Binder design against a DUF6968 domain-containing protein

The target is a DUF6968 domain-containing protein from Nonomuraea.

Target sequence: MYEIAQRVLTLLTEPQREVTVTVGLPYEEPTGEWSCPYRIDGLAGWEHERKVSGVDSIQALEIVLTVVRSALEGSPEARDGLLVWEEFT

Starting minibinder: SKKIIEKYIKKMKKILGSDSPEANAFINLLVLLAEKGEKKTTVMNIKSFVKQNDLPEEKAEELEEAVKELIEELKEEN

A model of the two together, with the target as the first chain:
Amino acid sequence: MYEIAQRVLTLLTEPQREVTVTVGLPYEEPTGEWSCPYRIDGLAGWEHERKVSGVDSIQALEIVLTVVRSALEGSPEARDGLLVWEEFT
Amino acid sequence: SKKIIEKYIKKMKKILGSDSPEANAFINLLVLLAEKGEKKTTVMNIKSFVKQNDLPEEKAEELEEAVKELIEELKEEN
């Protein structure tokens, strides 16, 4: 919910659109595990806040980045070659 | 270990009843955590995923058992 990181990708559809990855501040649950919230706007099925869990805040961050990468790479848009981050750099 | 991993990916897909990008990303996470031996983190994420997706709690138990079996088969391979 409190946003700490963002990445904007271009979806090469007609017209072109943006895909926005947002990662929030990890927080400790009352049960002691750490949650890291995230969302991916512009990808169908990902446009709501989700969370992953870790034993501490660092692991929760590591896991959220792993899931985000898997979500982007496994998307139909990426498989069609339509999802790009900074085309020339 | 690739054949063992592929076997359990298929099993977890059947348990979830979905081939969506979200389900596949989650299954990939479970395999990674199993390979690292992260038992507590695996259970945390299974329960969270099942709750976030309004799945029956029995699905959490089935996934936990599948991951336990994957861990054991990976140990026996090495």

All structures and outcomes here are computed predictions, not measurements.

1. The first candidate carries K36H and is predicted to bind more weakly than the starting design, which serves as the reference until a candidate improves on it. K36, on binder helix 2, forms a salt bridge with target E62. Histidine is shorter and mostly uncharged, and it makes no lasting contact. Binder E38 gains a hydrogen bond to target Q59, apparently too little to compensate.

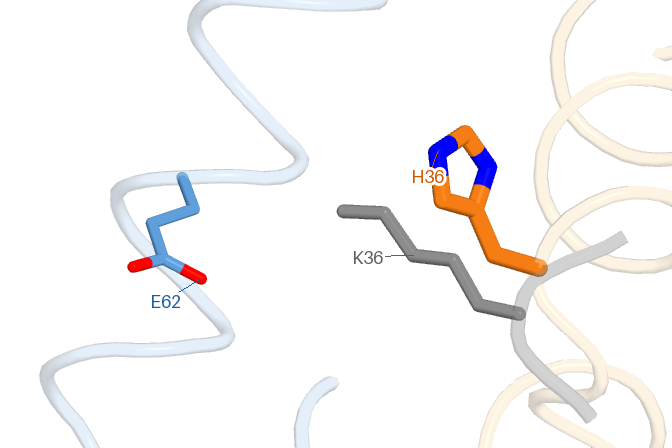
K36H beside target E62, with the old side chain in gray, the new one in orange and the target in blue. These views use one predicted model apiece and draw its polar contacts as dashes; some don't hold up in repeat predictions, and the text doesn't count them.

2. With E38M, computed binding goes down sharply. E38 lies in the binder loop between helices 2 and 3 and only grazes target Q59, yet the methionine candidate cannot be placed on the target with confidence. So light a contact does not explain the size of the loss, although a carboxylate can hydrogen-bond to glutamine in a way methionine cannot match.

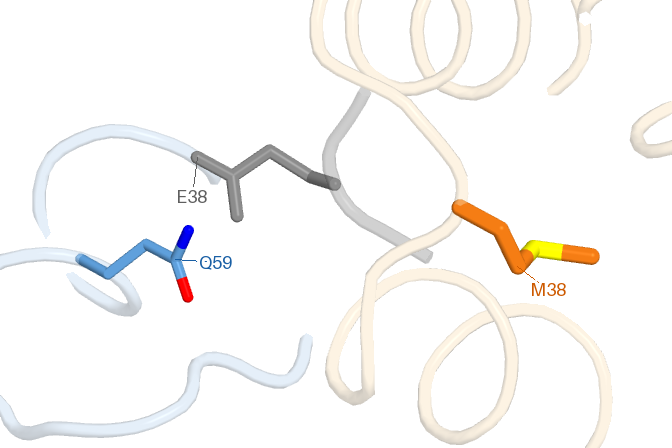
E38M near target Q59, with the candidate laid onto the reference pose.

3. M44H, on binder helix 3, is expected to reduce affinity. Methionine rests against target E33 and V55, whereas histidine keeps only the E33 contact. Valine offers a nonpolar surface, which a flexible, greasy side chain probably covers better than a polar ring does.

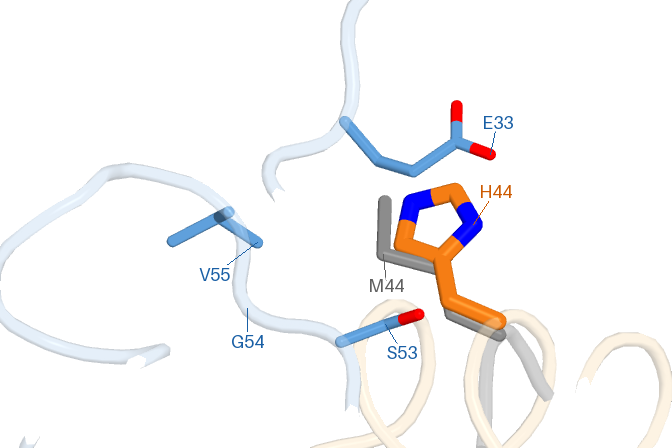
M44H with target E33, S53, G54 and V55.

4. Q52D makes the design much less likely to bind, by the model. Q52, farther along binder helix 3, lies against target K51 and hydrogen-bonds to its backbone in a strand. With aspartate, no reliable binding pose emerges. The replacement both shortens the side chain and exchanges an amide for an acid, and this candidate alone cannot separate the two effects.

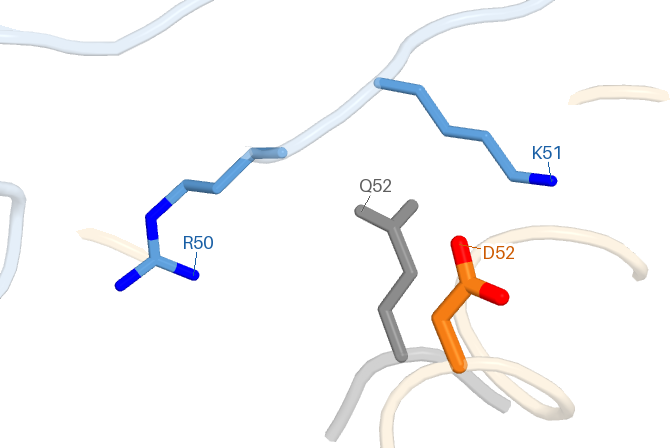
Q52D with target R50 and K51.

5. Q52E is predicted to weaken binding greatly. Glutamate has the reach of glutamine and still touches target K51, but the backbone hydrogen bond is gone. Together with Q52D, this suggests that the amide is what matters, perhaps because it can donate a hydrogen bond and a carboxylate cannot. The positive charges of nearby target R50 and K51 rescue neither acid.

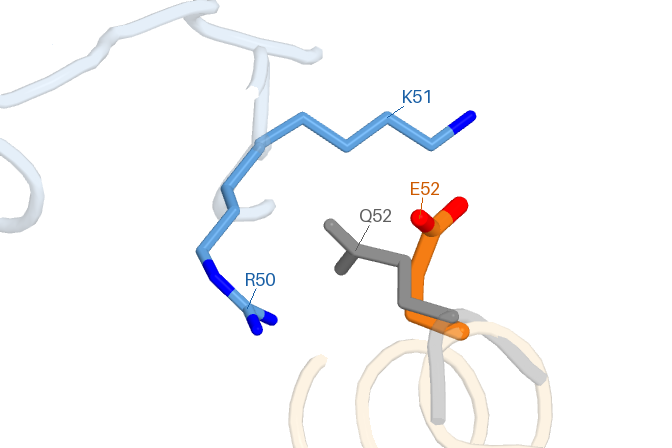
Q52E with target R50 and K51.

6. N45F is expected to hurt binding badly. N45, on binder helix 3, sits against target S53 and hydrogen-bonds to its backbone, making another polar link to the same strand. The model finds no convincing placement for the phenylalanine candidate. The ring cannot make that bond and may also be too bulky for the space.

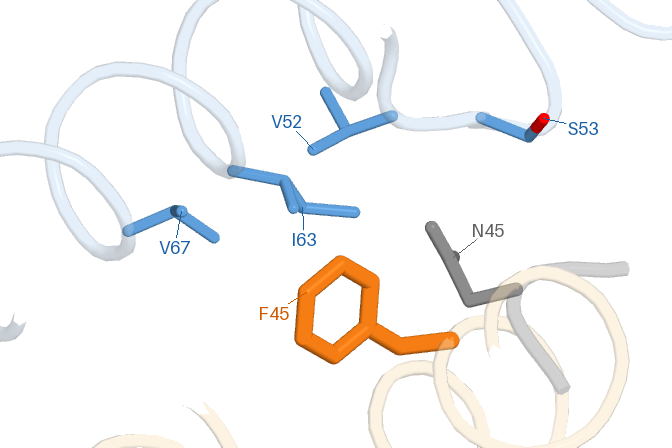
N45F with target V52, S53, I63 and V67.

7. M44L is expected to enhance affinity, and this candidate becomes the reference. Leucine touches target E33 and V55 just as methionine does, so the contacts alone do not explain the gain. It preserves the nonpolar contact that histidine loses, and with fewer rotatable bonds than methionine it may give up less freedom on binding.

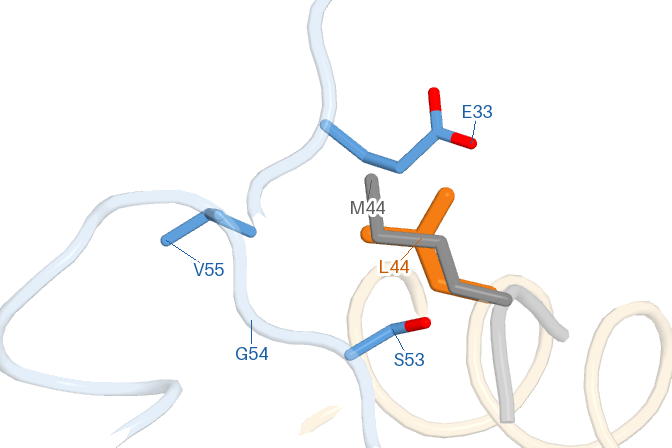
M44L with target E33, S53, G54 and V55.

8. Computed binding falls steeply with T41K/L44S. In the reference, binder T41 touches and hydrogen-bonds to target Q59, while binder L44 covers target E33 and V55. With both helix 3 residues replaced, the model has no dependable pose. A long, charged lysine may fit poorly near Q59, and a small, polar serine may leave V55 uncovered, but the loss cannot be assigned to either.

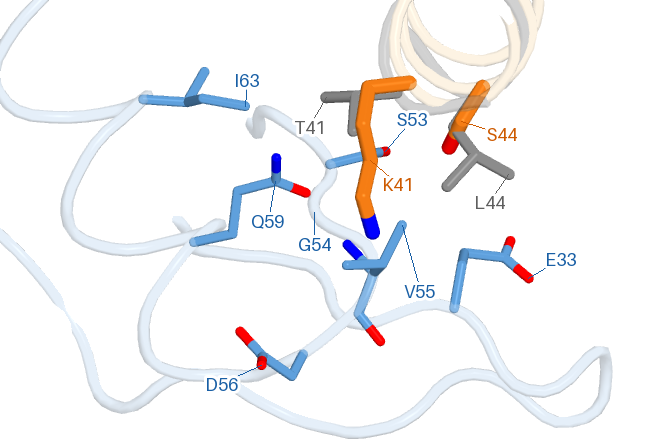
T41K/L44S laid onto the reference pose, with target E33, S53, G54, V55, D56, Q59 and I63.

9. S48T is predicted to strengthen binding and joins M44L in the reference. Serine at this helix 3 position only brushes target K51 and S53. Threonine settles against K51 and hydrogen-bonds to S53, and binder Q52 gains a contact with target R50. Threonine keeps the hydroxyl and adds a methyl group, which plausibly fills a small gap while holding the hydroxyl toward the strand.

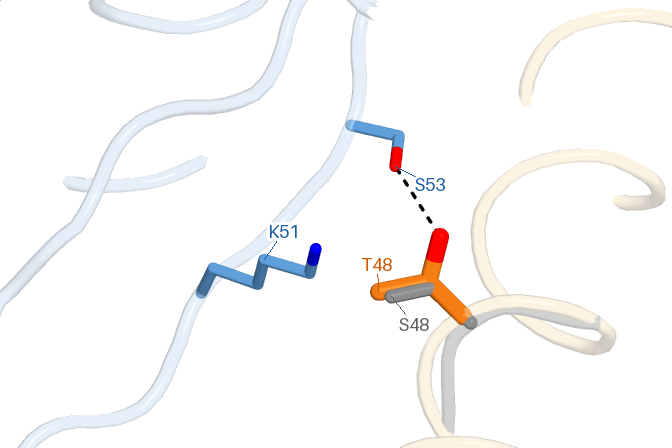
S48T with target K51 and S53.

10. L29F, on binder helix 2, is expected to reduce affinity by a large margin. Leucine lies on I63 and V67 of the target helix, and phenylalanine keeps both while adding T66. Elsewhere, the backbone of binder A25 gains a hydrogen bond to target S70, but binder N28 loses its own bond to S70 and binder P21 loses contact with target W46. The larger ring may shift helix 2, buying local contact at the expense of the overall fit.

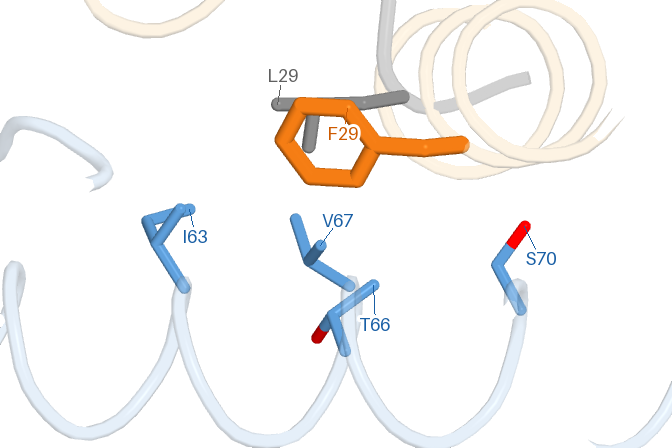
L29F with target I63, T66, V67 and S70.

11. By the model, the L44P candidate is far less likely to bind. Where leucine rests on target E33 and V55, proline yields no trustworthy pose. Proline lacks the backbone NH used in helical hydrogen bonding, so it probably distorts helix 3 right beside binder N45, besides removing leucine's nonpolar reach.

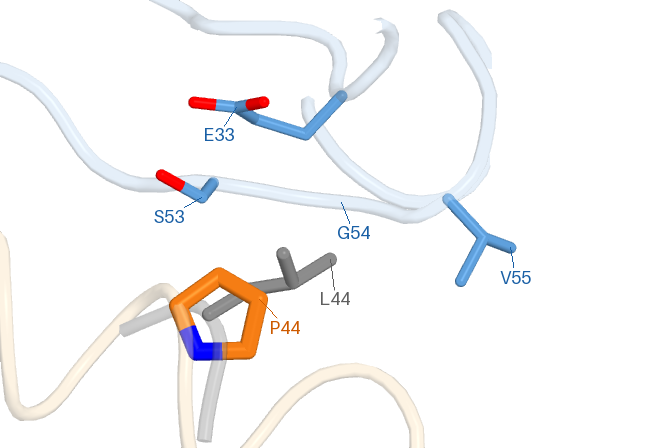
L44P with target E33, S53, G54 and V55.

12. With T41A/E58K, computed binding goes up, and both replacements pass into the reference. Binder T41 hydrogen-bonds to target Q59 and lies against Q59 and I63, whereas alanine only skims these two and V55. Position 58, on binder helix 4, has no persistent target contact before or after. Binder L32 gains a contact with target T66. A smaller residue at 41 might let the binder settle differently, or the charge reversal at 58 might act indirectly. Neither is tested alone, so the credit stays with the pair.

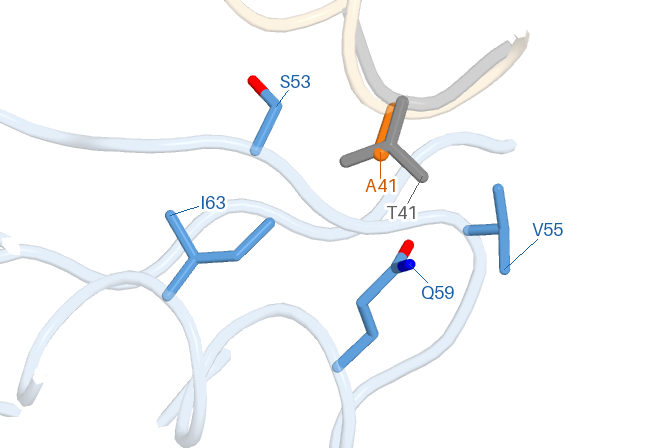
T41A with target S53, V55, Q59 and I63.

13. P21W is predicted to weaken binding severely. P21, at the start of binder helix 2, rests against target W46, and the tryptophan candidate has no well-defined position on the target. Proline suits the first turn of a helix and often sits well against aromatic rings. Tryptophan may forfeit that fit and crowd this end of the interface.

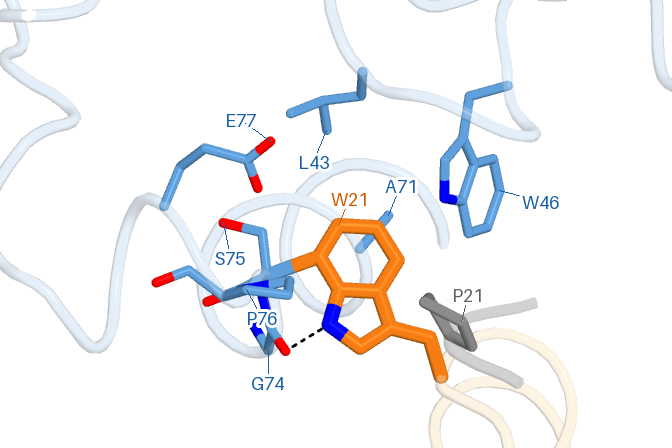
P21W with target L43, W46, A71, G74, S75, P76 and E77.

14. A25V is expected to help binding and is carried into the reference. Alanine at this helix 2 position touches only target W46, while valine reaches W46, V67, S70 and A71. Its extra methyl groups appear to fill a largely nonpolar hollow. The gain comes even though binder N28 loses its hydrogen bond to target S70, binder L32 its contact with target T66, and binder K36 its salt bridge with target E62. Filling the hollow seems to be worth more than those contacts.

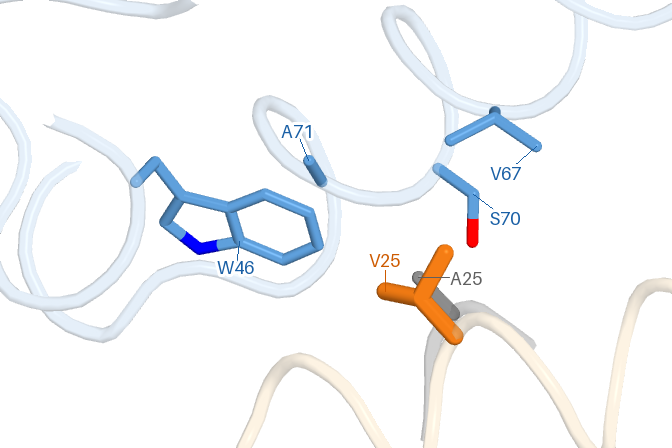
A25V with target W46, V67, S70 and A71.

15. E38D leaves computed binding about the same, and the reference stands. Binder E38 now hydrogen-bonds to target Q59, and aspartate does so too. Set beside E38M, which is made on the starting design, this suggests that the acidic, hydrogen-bonding group matters more than side-chain length in this loop.

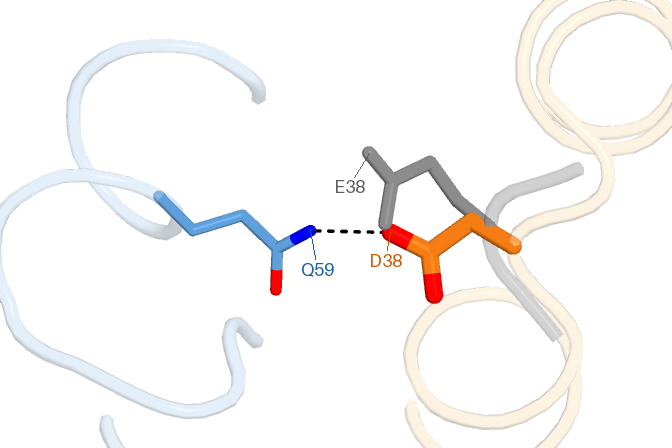
E38D with target Q59.

16. K2I/E38D has no appreciable effect on predicted affinity, and neither replacement is kept. Position 2, on binder helix 1, makes no sustained target contact as lysine or isoleucine, and D38 again preserves the hydrogen bond to target Q59. Since E38D is neutral alone, K2I appears to be neutral too.

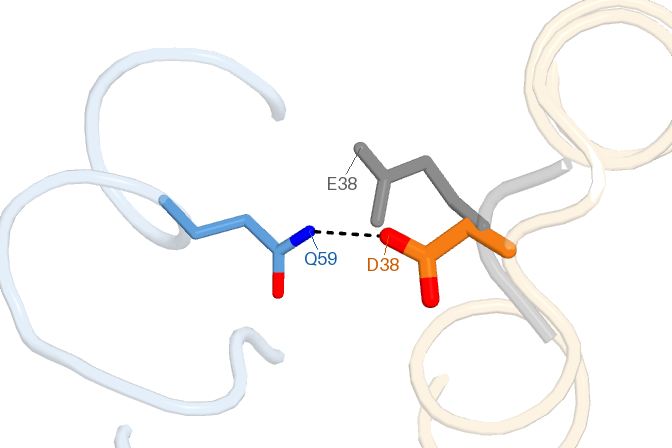
The E38D replacement of K2I/E38D, with target Q59.

The best design carries A25V/T41A/M44L/S48T/E58K. It is predicted to bind far better than the starting design, and its interface is modelled with confidence.

Final sequence: SKKIIEKYIKKMKKILGSDSPEANVFINLLVLLAEKGEKKATVLNIKTFVKQNDLPEKKAEELEEAVKELIEELKEEN

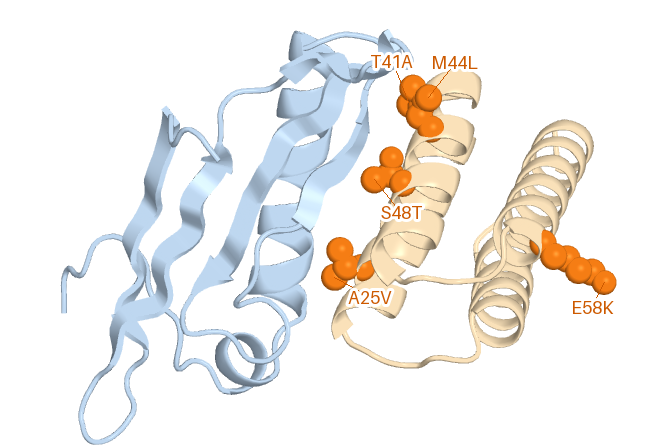
The whole final complex, with the target in pale blue, the binder in pale orange and the side chains that differ from the start as orange spheres.

The predictions favor compact nonpolar side chains on binder helix 2: proline at 21 against target W46, valine at 25 between W46 and the target helix, and leucine at 29 on target I63 and V67. Binder E22 adds a salt bridge to target R50, though no candidate tests it.

On helix 3 they favor neutral hydrogen-bonding residues along the target strand: asparagine at 45 for the backbone of target S53, threonine at 48 for target K51 and S53, and glutamine at 52 for the K51 backbone. Leucine is the best residue tried at binder position 44, over target E33 and V55, and either acid serves at loop position 38, facing target Q59. Binder A41 and K58 are supported only as a pair.

The predictions argue against large aromatics at binder positions 21, 29 and 45, acids at 52, methionine at 38, histidine at 36 or 44, proline at 44, and the T41K/L44S combination.